# Designing a minibinder for TATA-box-binding protein

The target is eukaryotic TATA-box-binding protein, which recognizes promoter DNA. Its binding site is a largely hydrophobic face of β-strands, bordered by phenylalanine-bearing loops and basic residues. All structures and binding effects here are computational predictions, with no experimental measurements behind them.

Target sequence: MENSKKSSSAIVPILQNIVSTVNLDCKVDLKHLALHARNSEYNPKRFSAVVMRIRYPKTTALIFSSGKVVCTGAKTEEQSKLAARKYARIVQKLGFTPKFKDFRIQNIVASCDVKFPIRLERFVCSAHGVFSSYEPELFPGLIYRMKQPKIVMLIFVSGKVVITGAKTREDTYSAFDNIYPVLAEFKRL

The starting binder, with three helices and 63 residues: MSAIVRYFERLQRYYNSVEIGGILQSILEDYDLTDDEIDEMKLLYSEHAYRSLEREAERERRQ

A model of the two together, with the target as the first chain:
Amino acid sequence: MENSKKSSSAIVPILQNIVSTVNLDCKVDLKHLALHARNSEYNPKRFSAVVMRIRYPKTTALIFSSGKVVCTGAKTEEQSKLAARKYARIVQKLGFTPKFKDFRIQNIVASCDVKFPIRLERFVCSAHGVFSSYEPELFPGLIYRMKQPKIVMLIFVSGKVVITGAKTREDTYSAFDNIYPVLAEFKRL
Amino acid sequence: MSAIVRYFERLQRYYNSVEIGGILQSILEDYDLTDDEIDEMKLLYSEHAYRSLEREAERERRQ
Repeated sequence: MENSKKSSSAIVPILQNIVSTVNLDCKVDLKHLALHARNSEYNPKRFSAVVMRIRYPKTTALIFSSGKVVCTGAKTEEQSKLAARKYARIVQKLGFTPKFKDFRIQNIVASCDVKFPIRLERFVCSAHGVFSSYEPELFPGLIYRMKQPKIVMLIFVSGKVVITGAKTREDTYSAFDNIYPVLAEFKRL
Repeated sequence: MSAIVRYFERLQRYYNSVEIGGILQSILEDYDLTDDEIDEMKLLYSEHAYRSLEREAERERRQ
């Protein structure tokens, strides 16, 4: 007798990447920052931000003269916030007066494998096709744009699934639980 | 620039930053990539994500 509280598949998506933002609420002299900060790059002809990296959590930050920071590469929300605080601390040690205003998780990317192949051509021609884009000559994954929660899923013939667009992990898990029985309906035997 | 990085950069013209975040993940899982290729694509993604977040913030200010 299976536990009725199990998720529909017992498969839990694995968080792979977190995008977050924070406002240091101070202007940052990017040339000064890049000159003195280790592991930083600044090429204003290419991009108007300092690119900075730390090893732990392994992340990349874009730091703008406005004081806005975009942090990418963390695998959990906690690690993303920790990394953002470390970037703010680096800026502070170089003579600026950063705050830590409005830290927000902006995107959670997760992945999993349903472990069966999927008939994507049948999927796109079904009633679920109204939520789907599938142009395999451009990109091999079917793009499913779920409305509730508002989440994007990339679905591959192999059974691999990427879930993106959530601001909370609960929405990531909910979106996958919602799609799993649909994917099972289009299992390639 | 390697072929896979150019392919990823080209896909950014067709998909939004949420979708591109997922596409990057799928490429990282399916390809045997050098550290340089991974770093280049992660940077391209971060820049794309910033531009999308700025456009969204601008729309919210006007509403």

Each variant is built from and compared with the current lead, the best design so far. Mutations are always in the binder.

## 1. S26Y

Q: S26, in helix 2, touches target F156. What does S26Y do?

A: Computed binding hardly changes, so the starting design remains the lead. The tyrosine also reaches target F139 and P140, but these extra contacts bring no clear gain here.

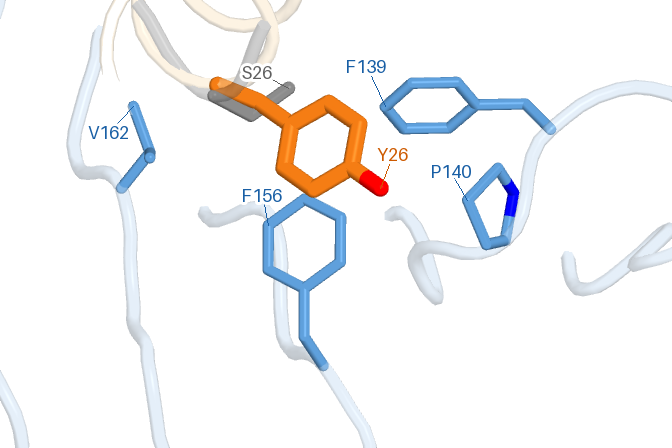
S26Y beside target F139, P140 and F156, with the old side chain gray, the new one orange and target residues blue. Only one of the repeated predictions is pictured each time, with dashes for its possible hydrogen bonds; some don't hold up in repeat predictions, and the text doesn't count them.

## 2. Y15F

Q: Loop residue Y15 rests against target L138, F139 and I143. How does Y15F fare?

A: It is predicted to impair binding severely, and no reliable bound arrangement emerges. Only a hydroxyl is removed, so that group may matter, though the contacts do not show why.

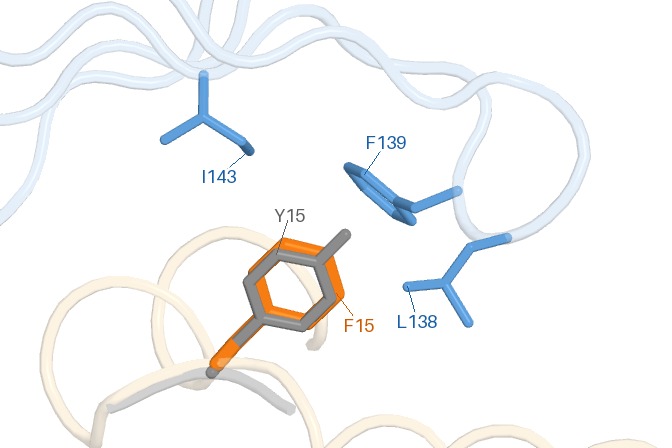
Y15F overlaid on the lead's pose, near target L138, F139 and I143.

## 3. Y15D and E29D

Q: Y15 meets that same hydrophobic patch, while E29 hydrogen-bonds to target S111. What follows from Y15D with E29D?

A: Computed binding goes down sharply, leaving the binder's placement uncertain. Losing tyrosine is a plausible cause, given Y15F, but the shorter acid at 29 may contribute.

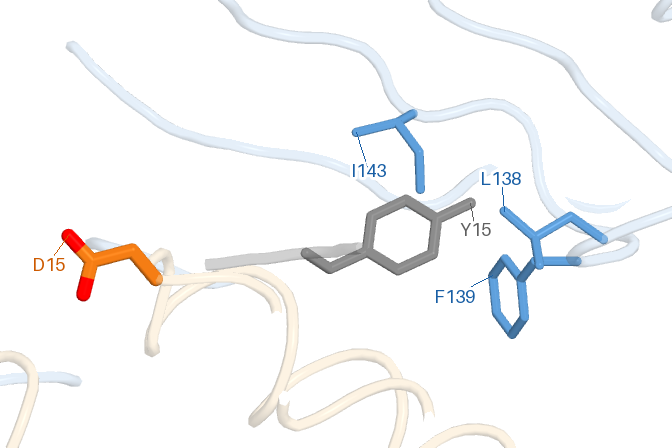
Y15D overlaid on the lead's pose, near target L138, F139 and I143.

## 4. L53P

Q: L53, in helix 3, contacts target Q106. What is the effect of L53P?

A: The mutation is predicted to be very damaging, with no dependable model of the complex. Proline lacks a backbone NH and probably disrupts the helix.

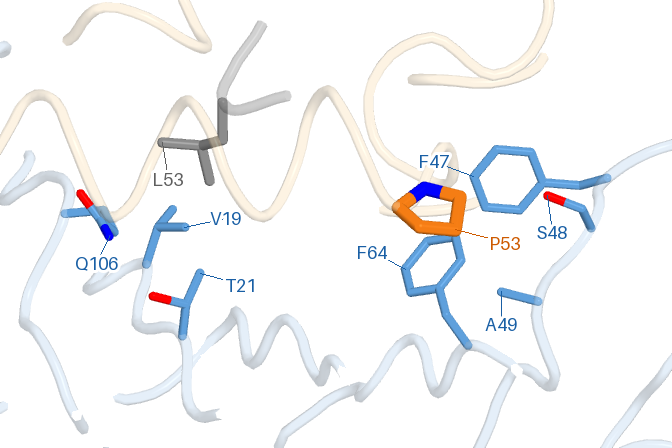
L53P overlaid on the lead's pose, near target V19, T21 and Q106.

## 5. E47Q

Q: E47, in helix 3, forms a salt bridge with target R46 and touches target F47. What does E47Q change?

A: It is predicted to diminish binding. Glutamine keeps the F47 contact but loses the salt bridge, suggesting that negative charge near R46 helps.

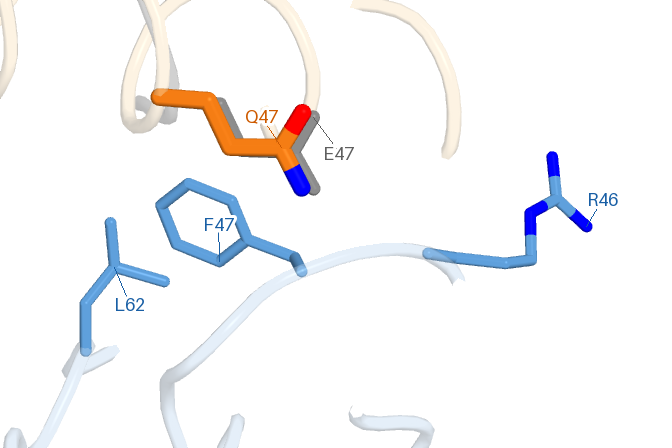
E47Q beside target R46, F47 and L62.

## 6. I23L

Q: I23, in helix 2, leans on target F139. How does I23L compare?

A: Computed binding goes down steeply. Leucine keeps F139 and adds target L154, while binder E19 loses contact with target I143. The different branching may shift the helix's fit.

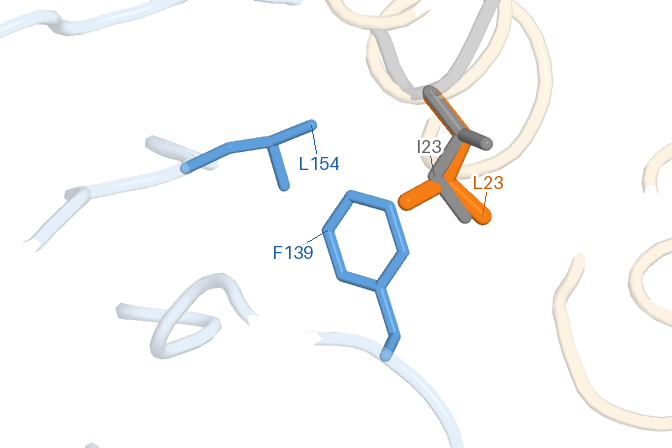
I23L beside target F139 and L154.

## 7. V18H and E19M

Q: V18 sits against target V152, T164 and G165, with a backbone hydrogen bond to T164. E19 touches target I143 and pairs with R145. What happens with V18H and E19M?

A: Together they are predicted to impair binding greatly, and no convincing complex forms. Histidine may crowd the strand and methionine cannot form a salt bridge, but their effects cannot be separated.

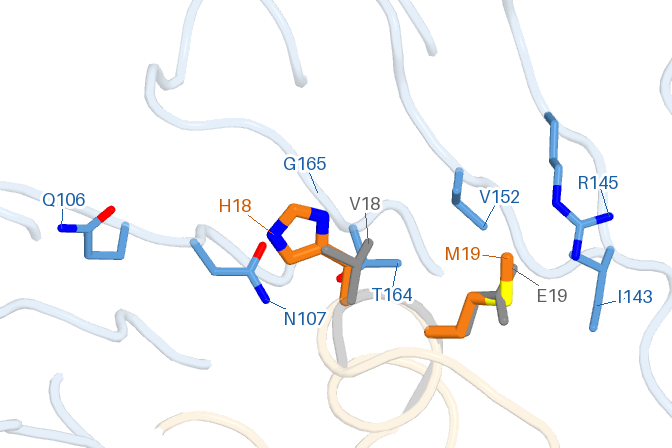
V18H and E19M near target I143, R145, V152, T164 and G165.

## 8. S26Y and E29M

Q: S26 touches target F156, and E29 hydrogen-bonds to target S111. What comes of combining S26Y with E29M?

A: The pair is predicted to boost binding greatly and becomes the current lead. Y26 spans target F139, P140 and F156, and M29 lies against S111. Binder E40 gains a salt bridge with target R46, which binder L43 now also touches. Since S26Y alone is neutral, E29M appears important, either by itself or with the tyrosine.

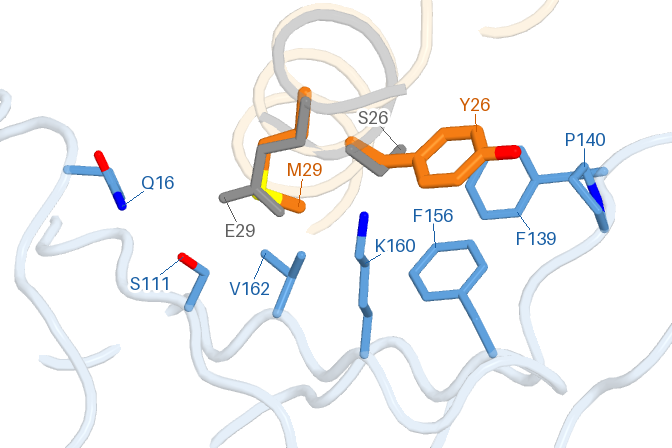
S26Y and E29M near target S111, F139, P140 and F156.

## 9. D30E

Q: In the current lead, D30 of helix 2 has no persistent target contact. What does D30E do?

A: Computed binding goes up, and the mutation is carried forward. The longer side chain forms a salt bridge with target K160. This apparently outweighs losing the bridge from binder E40 to target R46 and the contact between binder R51 and target F47.

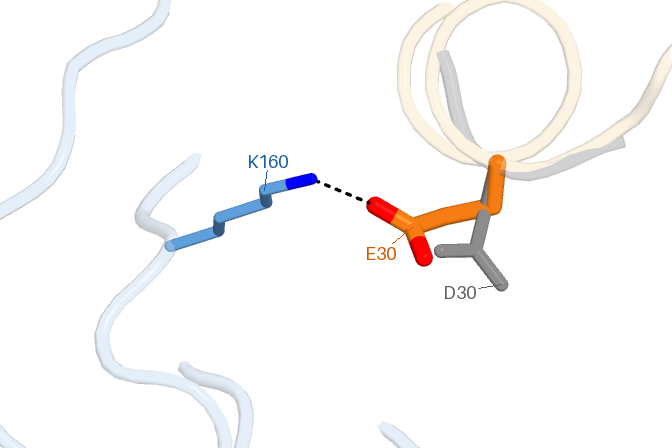
D30E beside target K160.

## 10. R51L

Q: R51, in helix 3, only grazes target F47. How does R51L fare?

A: It is predicted to be tolerated, and the lead stands. Leucine settles against F47 and the E40 bridge returns, without a clear net benefit.

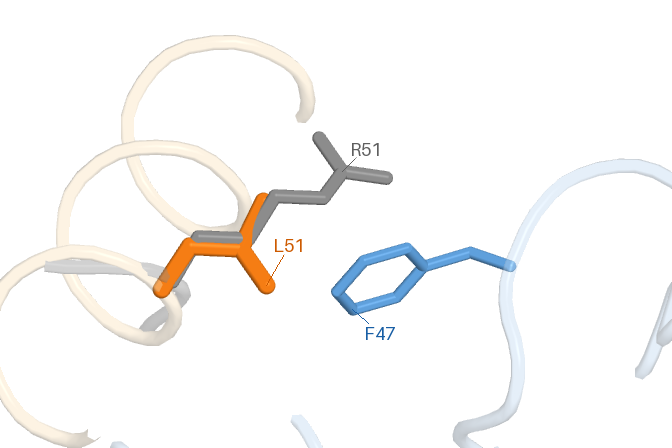
R51L beside target F47.

## 11. Y26S

Q: Y26 covers target F139, P140 and F156. What follows from the reversion Y26S?

A: Computed binding goes down sharply. Serine retains only F156, and binder R61 approaches the similarly charged target K68. Tyrosine thus seems to matter here, although it adds little to the starting design.

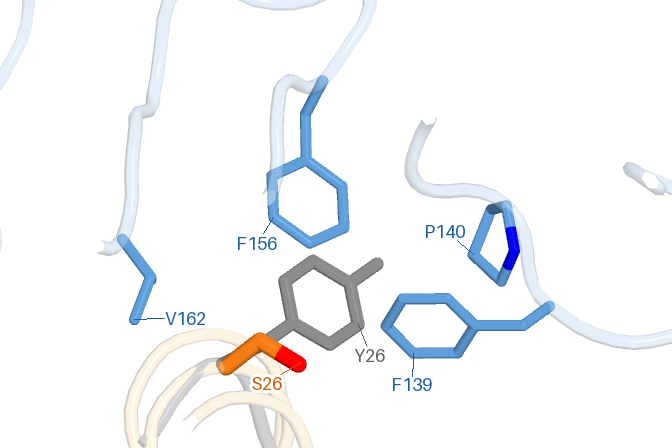
Y26S beside target F139, P140 and F156.

## 12. V18N

Q: V18, in helix 2, nestles against target V152, T164 and G165. What is the effect of V18N?

A: The mutation is predicted to impair binding. The backbone hydrogen bond and G165 contact survive, but packing against V152 and T164 is lost. A compact nonpolar side chain probably suits this spot better.

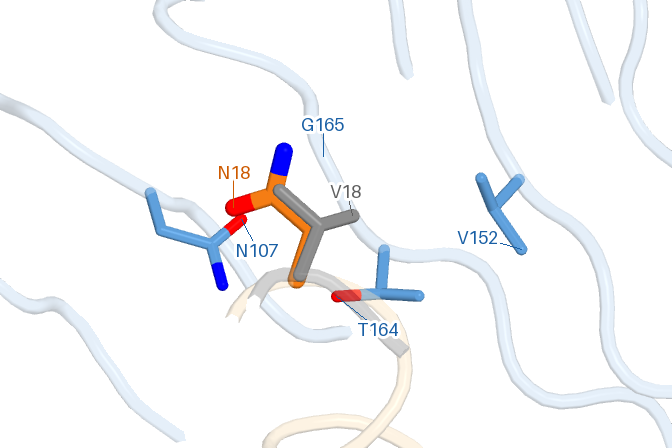
V18N beside target V152, T164 and G165.

## 13. G21N and L53F

Q: G21, in helix 2, brushes target V109 and T164, and L53 contacts target Q106. What do G21N and L53F do together?

A: They are predicted to diminish binding. N21 meets V109, and F53 adds target V19 and T21. Binder D39 and E40 gain salt bridges to target R53 and R46, while binder Y45 loses its hydrogen bond to target N107. The added bulk may disturb the fit, but neither mutation can be singled out.

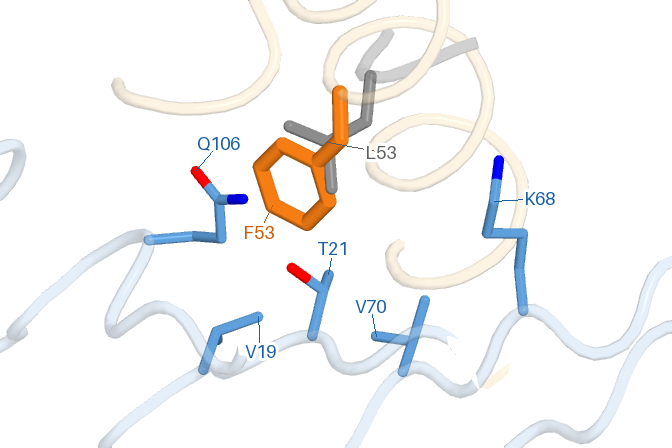
L53F beside target V19, T21 and Q106.

## 14. S17W

Q: S17, in helix 2, makes no lasting contact with the target. What does S17W change?

A: It is predicted to improve binding, giving a new lead. Tryptophan lies across target V19, Q106 and N107, probably covering surface that serine cannot reach. The E40 bridge to target R46 returns, while binder V18 loses contact with target V152.

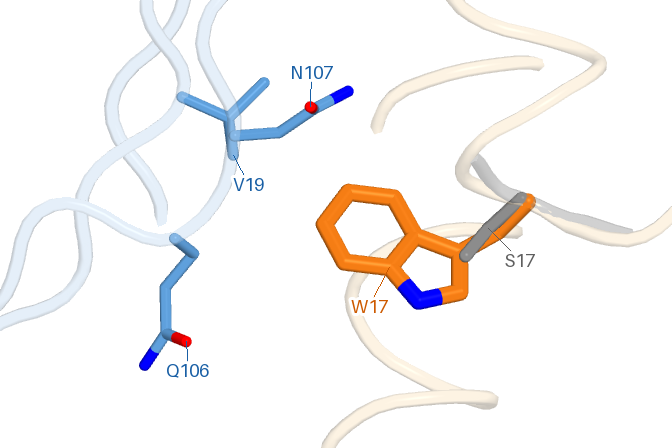
S17W beside target V19, Q106 and N107.

## 15. Y26K and E40P

Q: Y26 rests on target F139, P140 and F156, and E40 pairs with target R46. How do Y26K and E40P fare?

A: The combination is predicted to be highly damaging, and the binder finds no well-defined position. Lysine brings charge to a hydrophobic patch, while proline removes an acid and may distort helix 3. Either could be responsible.

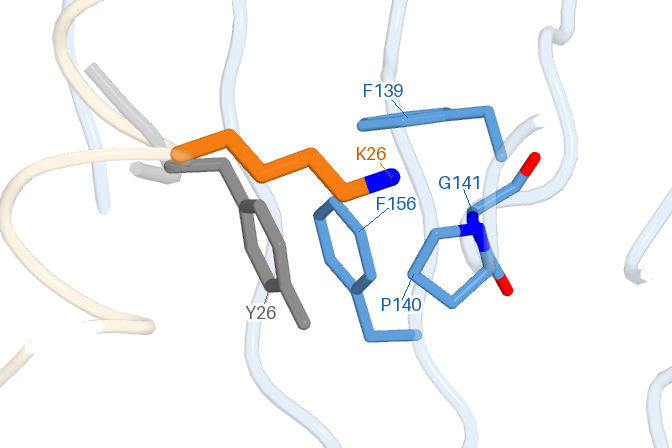
Y26K overlaid on the lead's pose, near target F139, P140 and F156.

## 16. S46L

Q: S46, in helix 3, touches target L62 and hydrogen-bonds to T72. What happens with S46L?

A: Computed binding stays about level, and the lead is unchanged. Leucine contacts target T60, A61, L62, V70 and T72, so broader packing may offset the lost hydrogen bond.

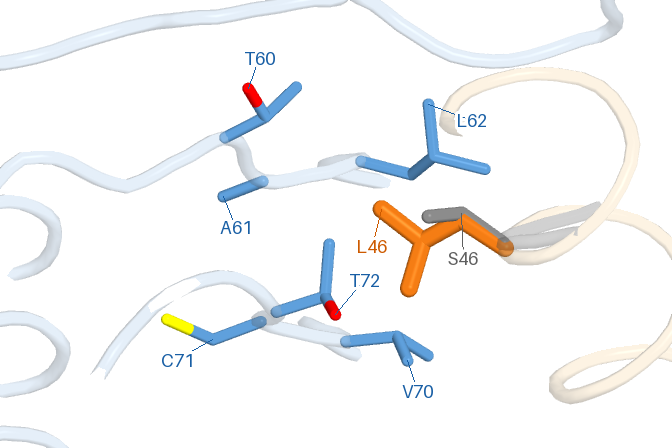
S46L beside target T60, A61, L62, V70 and T72.

## 17. Y26A and S46L

Q: Y26 contacts target F139, P140 and F156, while S46 meets target L62 and T72. What comes of Y26A with S46L?

A: The pair is predicted to be tolerated but does not displace the lead. L46 packs as before, and A26 keeps only F156. Binder M29 now touches target K160, which loses its bridge to E30. The contacts do not explain the contrast with Y26S; alanine's helix preference, L46 or W17 might compensate.

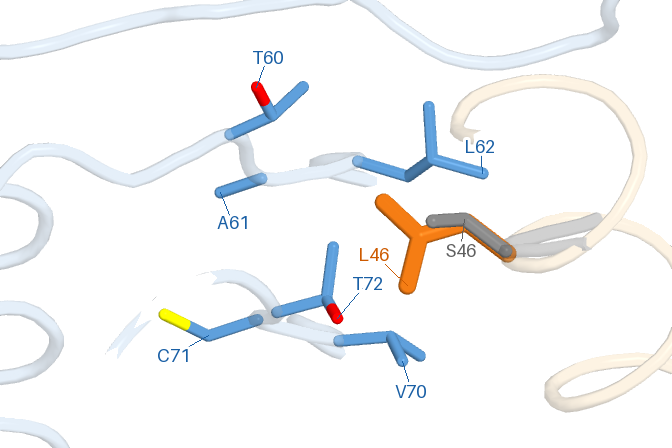
S46L beside target T60, L62, V70 and T72.

## 18. Y45F

Q: Y45, in helix 3, touches target V19 and hydrogen-bonds to N107. What does Y45F do?

A: Computed binding is essentially unchanged, so the lead stays. The ring keeps V19, and target F47 exchanges contact with binder L43 for contact with R51. The hydrogen bond to N107 appears dispensable.

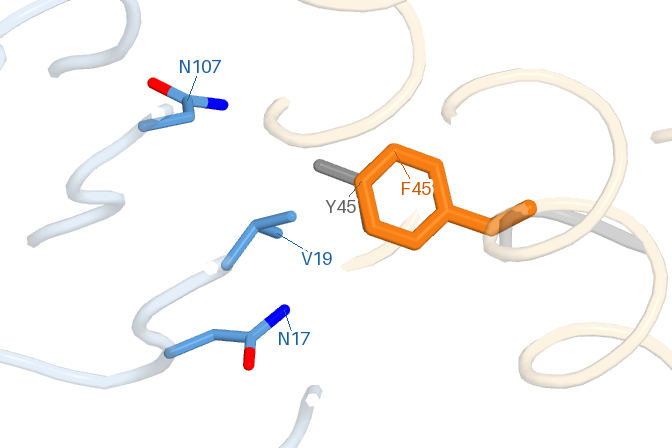
Y45F beside target N17, V19 and N107.

## What the target wants

The best design carries S17W, S26Y, E29M and D30E. It is predicted to bind far better than the start, with a confidently modelled interface.

Final sequence: MSAIVRYFERLQRYYNWVEIGGILQYILMEYDLTDDEIDEMKLLYSEHAYRSLEREAERERRQ

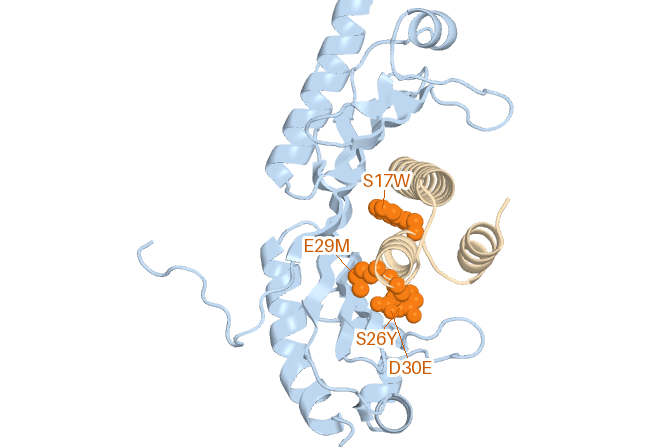
The final complex, with the target pale blue, the binder pale orange and changed side chains as orange spheres.

The predictions favor hydrophobic coverage of the strands and loops. That means tyrosine at binder position 15 and isoleucine at 23 by target F139, valine at 18 against T164, and tryptophan at 17 over V19, Q106 and N107. Tyrosine at 26 is favored together with methionine at 29, although M29 has no steady contact in the final model and alanine at 26 is tolerated alongside L46.

They also favor acids facing the target's basic residues, especially glutamate at 30 for K160. Binder E19, E40 and E54 pair with target R145, R46 and K68. E47 is preferred to glutamine in the starting design, though its bridge is absent from the final model. Positions 45, 46 and 51 accept the nonpolar replacements tried.

The predictions argue against proline in helix 3, polar replacements at 18, and even the conservative swaps Y15F and I23L. Extra contacts alone do not ensure better computed binding.